Engineer: A methionine, long and oily, sits on a helix at this site on the target, a glutaredoxin domain-containing protein. The binder is an antibody Fv, numbered sequentially along each chain.

Target: MATKIVIYTGNSCPKCKRAKEMLKNCPVEVDIEELNVDEVPMHRQVLTKVYESNTLPTFIIGGNVYRGFDENIGKIMEVLGL

Starting design: VH: QVQLQESGPGLVKPSETLSLTCTVSGGSISSKRYFWGWIRQPPGKGLEWIGSIFASEDTYYNPSLKSRVTISVDTSKNQFSLKMNSMTAADTAVYYCARLTAPIYDKENYHPYQSFDYWGQGTLVTVSS VL: QSALTQPPSVSGAPGQRVAISCTGSSANFGANSYFHWYQQLPRTAPKLLIYGTKLRSSGVPDRFSGSQSGTSASLVITGLQPEDEADYFCQSYDKSLGAPVFGTGTKVTVL

Predicted complex (target, then binder):
């Protein structure tokens, strides 16, 4: 079964692009759902109010919230079994 | 069970301001899991979303109505309200309040959908001189 | 301004199958969009019927089903009953507007 990864992104976000490329090339099967906060303003409100994040990208994996790519890449790889 | 009930005048004169209130029971209007919205339906016609409020502070409005619409909250009464300025005969409609789910992705509360799951019964507002 | 187009009416005899389409543009809706359906019986408020494209709301019989292909969604009613005569509205999130949008509505007539 593919691991579900929710990623909050925005327009003109180089870290978001890097994160998507890493997950696309991931040796385990992943199912990525991208939530663009600039295309859908409601996503920004949920991100900031519910997940208390002002950081892009923000990941939700296995119900855990990871705010920032560089700050969490080790934890994210561990959750994916890498 | 969550219940929503609209209240307000059924008759409004042209150019005046419509003011409606929705009373929520069985749930908190301050919940971060829901938006609270207003929808209208002219007689014999379709549904039009007017606007919503999230977490008792963030408002979203239909761009075609934004210039004359305000949605506000009274958390002490568990109510949210609609004001719509400059009413015309084209604004004659049944007005509904409804709860809109927020898309939530955490494991314990997974619900990635934005649907109107509970509706008030609706109140007819007629704009007539 | 609705970006979700439905046929104005469909009809069928009791026991038959009817399908209602809900078509959006790719500019406003994507393959990741969810579509929701509401039943509005005469002189009543709309009621959530299907959410998340194919999930039935509590108490909704399994003769109601939903599906999606691209930016087009479908509600199917099998075993059509007289009580299914109602208006049906789809709804989704329009990403260009940043807002929920209802379809134009379909009257289902049971012959």
């Amino acid at each position: 079964m593919a691991t579900k990864i929710v990623i909050y992104t925005g327009n003109s976000c180089p870290k978001c692009k890097r994160a998507k490329e890493m997950l696309k090339n991931c040796p385990v099967e992943v199912d990525i759902e991208e939530l663009n906060v600039d295309e859908v303003p409601m996503h920004r409100q949920v991100l900031t109010k519910v997940y208390e994040s002002n950081t892009l990208p923000t990941f939700i994996i296995g119900g855990n919230v990871y705010r920032g790519f560089d700050e969490n890449i080790g934890k994210i790889m561990e959750v994916l079994g890498l | 069970q969550v219940q929503l009930q609209e209240s307000g005048p059924g008759l409004v004169k042209p150019s005046e301001t419509l003011s409606l209130t929705c009373t929520v029971s069985g749930g908190s209007i301050s919940s971060k899991r829901y938006f609270w919205g207003w929808i209208r339906q002219p007689p014999g016609k379709g549904l039009e979303w007017i606007g919503s409020i999230f977490a008792s502070e963030d408002t979203y409005y239909n761009p075609s109505l934004k210039s004359r619409v305000t949605i506000s909250v009274d958390t002490s009464k568990n109510q949210f309200s609609l004001k719509m300025n400059s009413m015309t005969a084209a604004d004659t409609a049944v007005y509904y309040c409804a709860r809109l789910t927020a898309p939530i992705y955490d494991k314990e509360n997974y619900h990635p959908y934005q649907s109107f799951d509970y509706w008030g019964q609706g109140t007819l507002v007629t704009v007539s001189s | 301004q609705s970006a979700l187009t439905q046929p104005p009416s469909v009809s069928g005899a009791p026991g038959q199958r009817v399908a209602i389409s809900c078509t959006g543009s790719s500019a406003n809706f994507g393959a990741n969009s969810y579509f929701h359906w509401y039943q509005q019986l005469p002189r009543t408020a709309p009621k959530l019927l299907i959410y998340g494209t194919k999930l039935r709301s509590s108490g909704v019989p399994d003769r109601f089903s939903g599906s999606q292909s691209g930016t087009s969604a479908s509600l199917v009613i099998t075993g059509l009953q007289p009580e299914d005569e109602a208006d049906y509205f789809c709804q989704s999130y329009d990403k260009s507007l940043g807002a929920p949008v209802f379809g134009t509505g379909t009257k289902v007539t049971v012959l």

How should I read the results?

Analyst: Every structure and effect on binding comes from computation, not experiment. Binder residues carry VH or VL; all others are the target's.

Engineer: The starting design has no reliable pose, so VL Y34 in CDR-L1 has no known contacts. What does VL Y34->K do?

Analyst: It ranks better and becomes the incumbent. The lysine only grazes E33, but its positive charge plausibly suits that acidic strand.

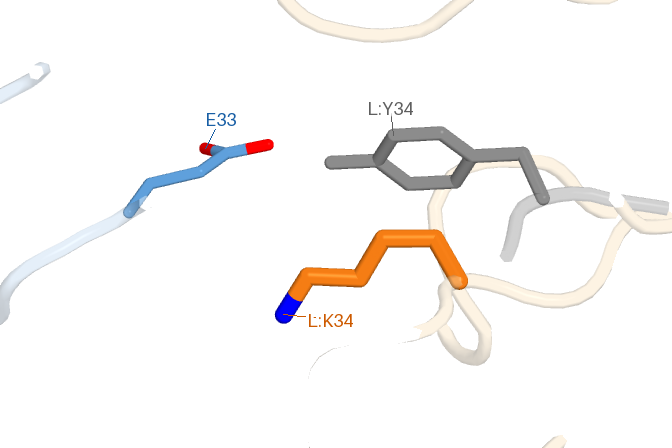
VL Y34->K near E33, with the old side chain gray, the new one orange and target residues blue. Here and below, any dashes link polar atoms that lie close in one sampled model; some don't hold up in repeat predictions, and the text doesn't count them.

Engineer: Next is VH E57->W/P103->I. The CDR-H2 glutamate forms a salt bridge with K49, and the CDR-H3 proline packs on L35.

Analyst: The modelled interaction gets much stronger, and both carry forward. VH W57 finds no steady partner, and VH I103 just brushes V50 and Y51. The pose shifts, however, setting VH I104 against V6 and I60 with a backbone hydrogen bond to Y51. That hydrophobic fit may explain the gain, though neither substitution is isolated.

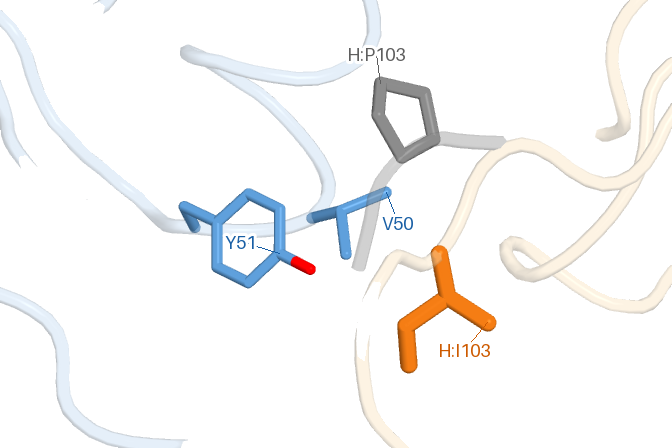
VH P103->I near V50 and Y51, with the old binder laid onto the new pose.

Engineer: What about VH F35->L/VL K95->R? The CDR-H1 phenylalanine rests on M42 and V46, the CDR-L3 lysine on E39.

Analyst: This candidate ranks far worse, with no dependable pose. Leucine may cover the hydrophobic helix face poorly, but the arginine could also be responsible.

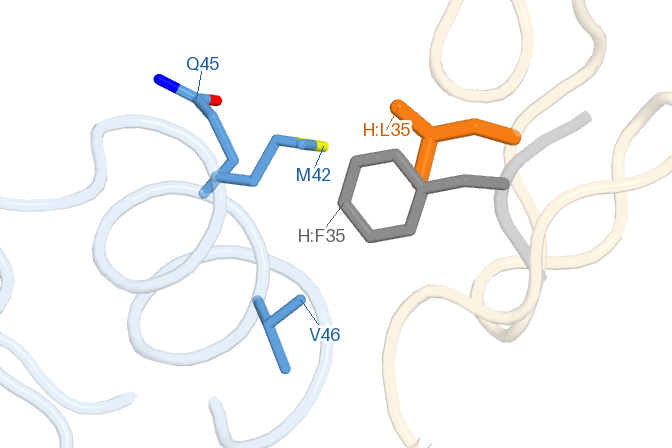
VH F35->L with M42, Q45 and V46.

Engineer: In CDR-H2, VH S52 skims M42 and VH D58 hydrogen-bonds to Q45. How does VH S52->G/D58->Y fare?

Analyst: It is predicted to destabilize the complex severely, and the pose becomes uncertain. A lost polar contact or a looser loop might be the cause.

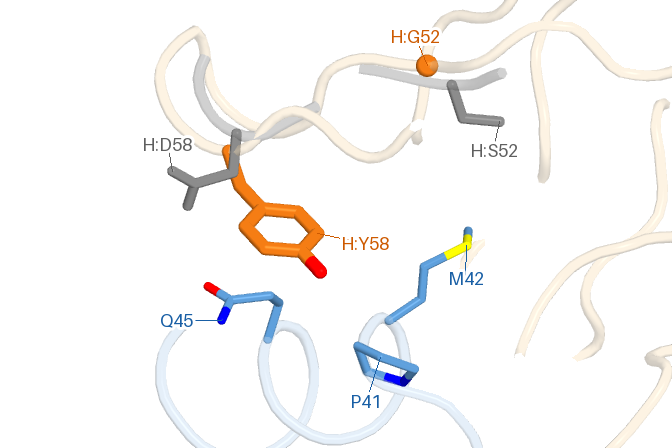
VH S52->G/D58->Y with P41, M42 and Q45.

Engineer: And VH S52->L/Y113->P? The serine skims M42, while the CDR-H3 tyrosine packs on V6 and E33 and hydrogen-bonds to E33.

Analyst: That ranks worse. The leucine packs on M42, but proline hardly reaches E33 or H43, and VL N32 loses its backbone pairing with E34. Weaker contact with the strands probably outweighs the added packing.

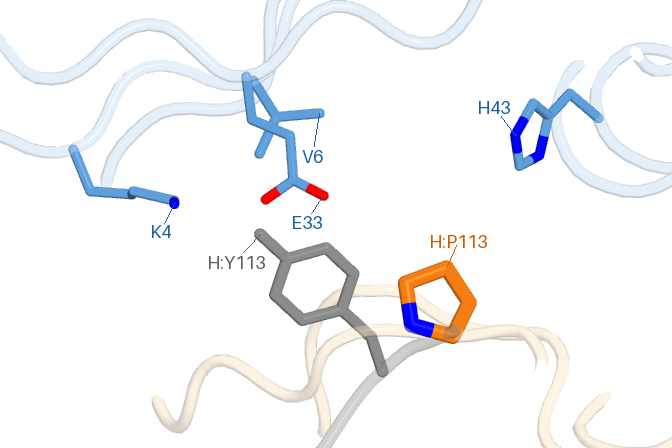
VH Y113->P with K4, V6, E33 and H43.

Engineer: VH Y60 in CDR-H2 lies against P41 and M42. What happens with VH Y60->N?

Analyst: The modelled interaction gets weaker. Asparagine keeps M42 and hydrogen-bonds to Q45, but the pose shifts and VH I104 loses its hold on V6, Y51 and I60, which may be the real cost.

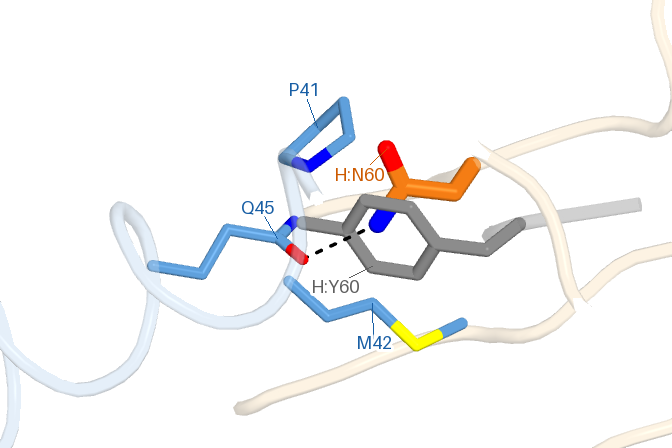
VH Y60->N with P41, M42 and Q45.

Engineer: Take VL Y93->S, in CDR-L3, where the tyrosine packs on V40 and H43.

Analyst: It ranks much worse. Serine scarcely touches V40, the pose moves, and VH I104 is dislodged. The ring seems to brace the binder against the start of the helix.

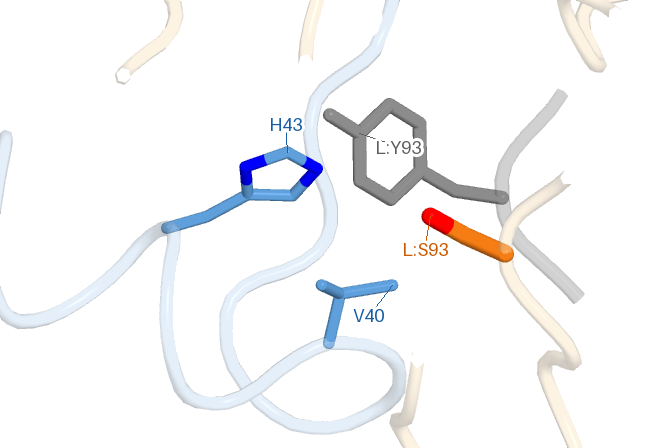
VL Y93->S with V40 and H43.

Engineer: How about VH F54->L/L100->H? The CDR-H2 phenylalanine covers Q45 and K49; the CDR-H3 leucine grazes M42.

Analyst: The pair is predicted to destabilize the complex greatly. Histidine packs on M42, but VH L54 keeps only Q45, and VH I104 leaves I60. Lost aromatic coverage or a polar ring beside methionine could each hurt.

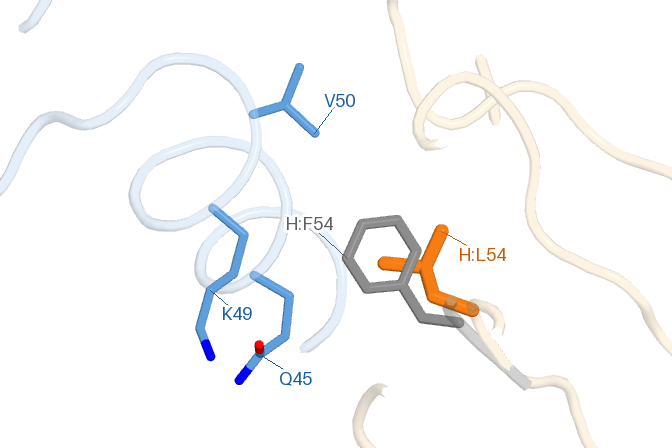
VH F54->L with Q45, K49 and V50.

Engineer: VL G98 in CDR-L3 lightly touches E39, V40 and P41. What does VL G98->Q give?

Analyst: A far weaker modelled interaction. Glutamine hydrogen-bonds to the D38 backbone and packs on P41, yet VH I104 loses I60 and its bond to Y51. A side chain here may push the binder out of register.

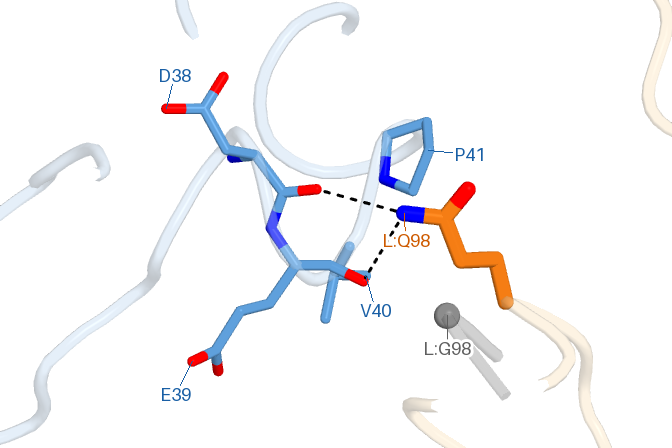
VL G98->Q with D38, E39, V40 and P41.

Engineer: Consider VH F35->T/F54->Y. The first ring sits on M42 and V46, the second on Q45 and K49.

Analyst: The candidate ranks far worse and has no trustworthy pose. Both candidates lacking VH F35 lose the pose, suggesting that its ring matters, though each carries another substitution.

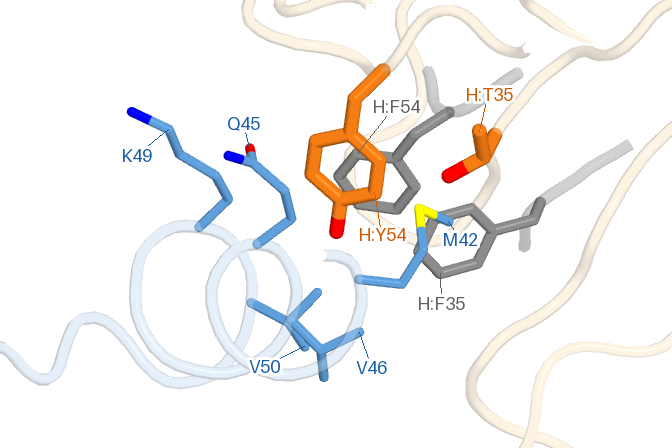
VH F35->T/F54->Y with M42, Q45, V46, K49 and V50.

Engineer: What of VH I103->L/VL G98->K? The isoleucine brushes V50 and Y51, and the glycine brushes E39, V40 and P41.

Analyst: The modelled interaction gets much weaker. Leucine grazes V46 and Y51, lysine packs on P41, and in the shifted pose VH Y113 loses E33. Crowding where the glycine was would fit the glutamine result, although the leucine may contribute.

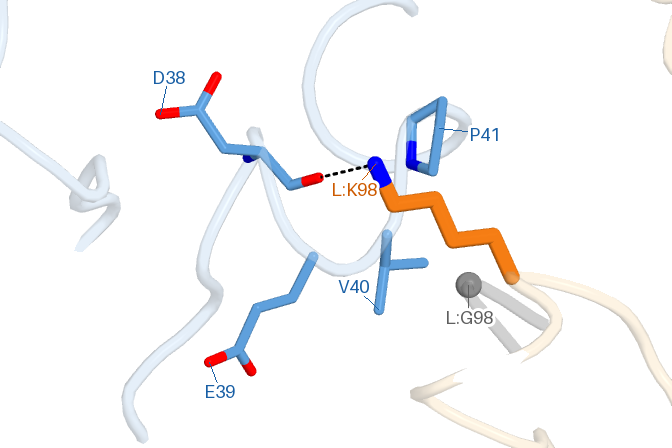
VL G98->K with D38, E39, V40 and P41.

Engineer: Then comes VH W57->E/Y60->N. The tryptophan has no steady contact, and the tyrosine packs on P41 and M42.

Analyst: Together they are predicted to stabilize the complex, giving a new incumbent. Glutamate restores the K49 salt bridge, while asparagine packs on M42 and hydrogen-bonds to Q45. The same asparagine ranks worse alongside tryptophan, so the glutamate makes the difference, perhaps by anchoring CDR-H2.

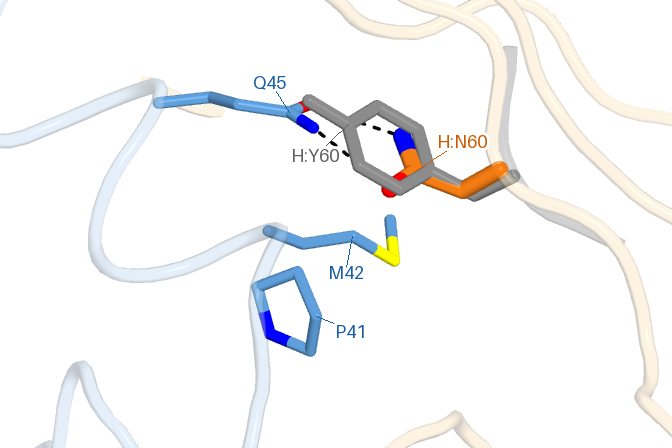
VH Y60->N with P41, M42 and Q45.

Engineer: And VH Y110->W/VL K54->H? The CDR-H3 tyrosine packs on K4, and the CDR-L2 lysine forms a salt bridge with D31.

Analyst: It ranks about the same, so the incumbent stays. Tryptophan still packs on K4, while histidine barely reaches D31. That salt bridge may be dispensable, or its loss offset.

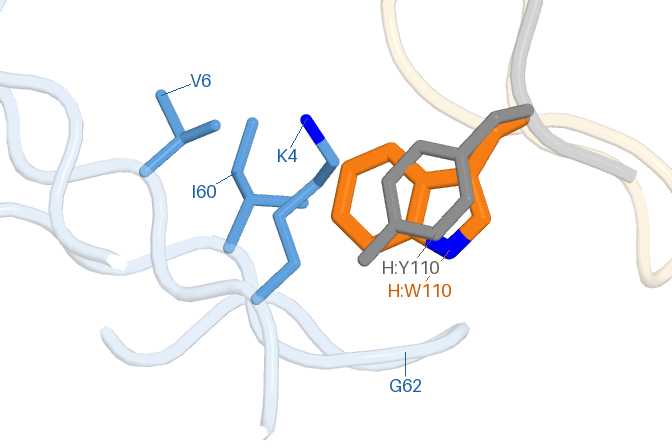
VH Y110->W with K4, V6, I60 and G62.

Engineer: VH A102 in CDR-H3 sits against V46. What does VH A102->W do?

Analyst: It is predicted to destabilize the complex sharply. Tryptophan reaches both V46 and V50, but VH I104 comes off Y8, Y51 and I60. The bulk probably props the loop away from that patch.

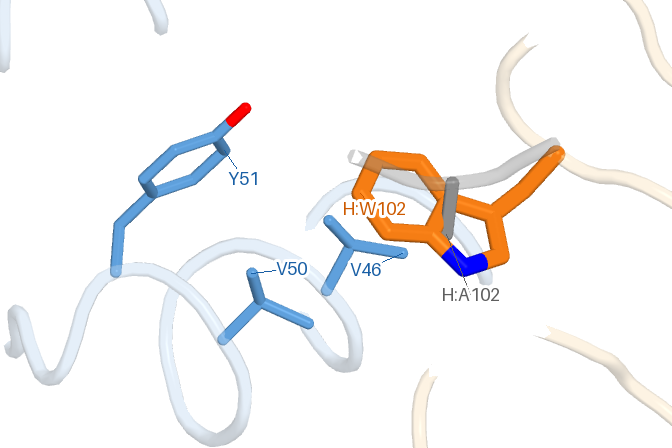
VH A102->W with V46, V50 and Y51.

Engineer: VH N60 packs on M42 and hydrogen-bonds to Q45. How does VH N60->S compare?

Analyst: It ranks far worse. Serine only grazes Q45, and VH D58 and VH A102 lose packing on the helix. It looks too short, since asparagine and tyrosine both reach M42.

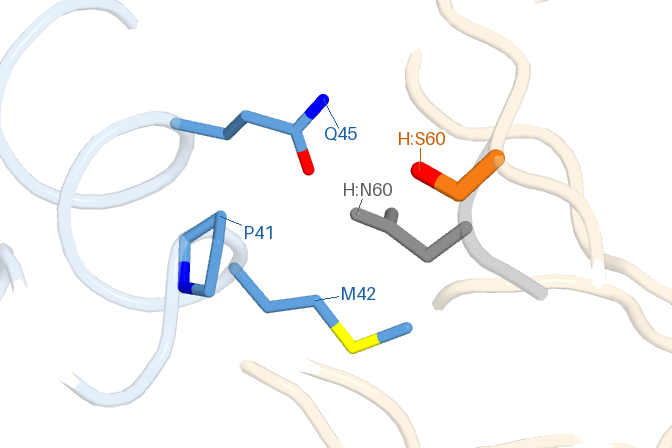
VH N60->S with P41, M42 and Q45.

Engineer: What about VL Y93->H, replacing the tyrosine on V40 and H43?

Analyst: The modelled interaction gets weaker. Histidine keeps V40 but not H43, and VH I104 slips off V6 and Y8. Like serine, it apparently lacks the reach to brace this position.

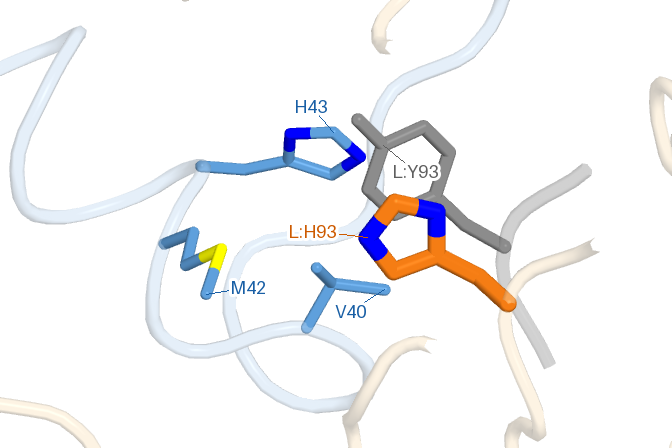
VL Y93->H with V40, M42 and H43.

Engineer: Which design comes out best overall?

Analyst: The one with VL Y34->K and VH Y60->N/P103->I, with VH E57 back as it began. It ranks far better than the start and has a confident predicted interface.

Final design: VH: QVQLQESGPGLVKPSETLSLTCTVSGGSISSKRYFWGWIRQPPGKGLEWIGSIFASEDTNYNPSLKSRVTISVDTSKNQFSLKMNSMTAADTAVYYCARLTAIIYDKENYHPYQSFDYWGQGTLVTVSS VL: QSALTQPPSVSGAPGQRVAISCTGSSANFGANSKFHWYQQLPRTAPKLLIYGTKLRSSGVPDRFSGSQSGTSASLVITGLQPEDEADYFCQSYDKSLGAPVFGTGTKVTVL

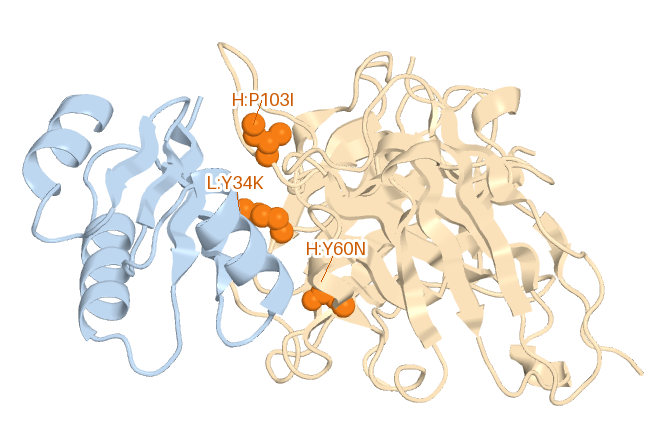
The whole final complex, with the target pale blue, the binder pale orange and side chains that differ from the start as orange spheres.

Engineer: So what does this target want from a binder?

Analyst: The predictions favor an aliphatic side chain, VH I104, seated among V6, Y8, Y51 and I60; many weaker candidates disturb it. Along the helix they favor aromatics: VH F35 on M42 and V46, VH F54 on Q45, V46 and K49, and VL Y93 on V40 and H43. Polar partners complete that face, with acidic VH E57 and VH D58 at K49 and the amide of VH N60 at Q45. On the strands, they favor positive VL K34 near D31 and E33, and VH Y113 hydrogen-bonding to K4 and E33.

They disfavor bulk at VH A102 and VL G98, and smaller replacements for VL Y93 or VH N60. Above all, they disfavor gaining a local contact at the price of unseating CDR-H3.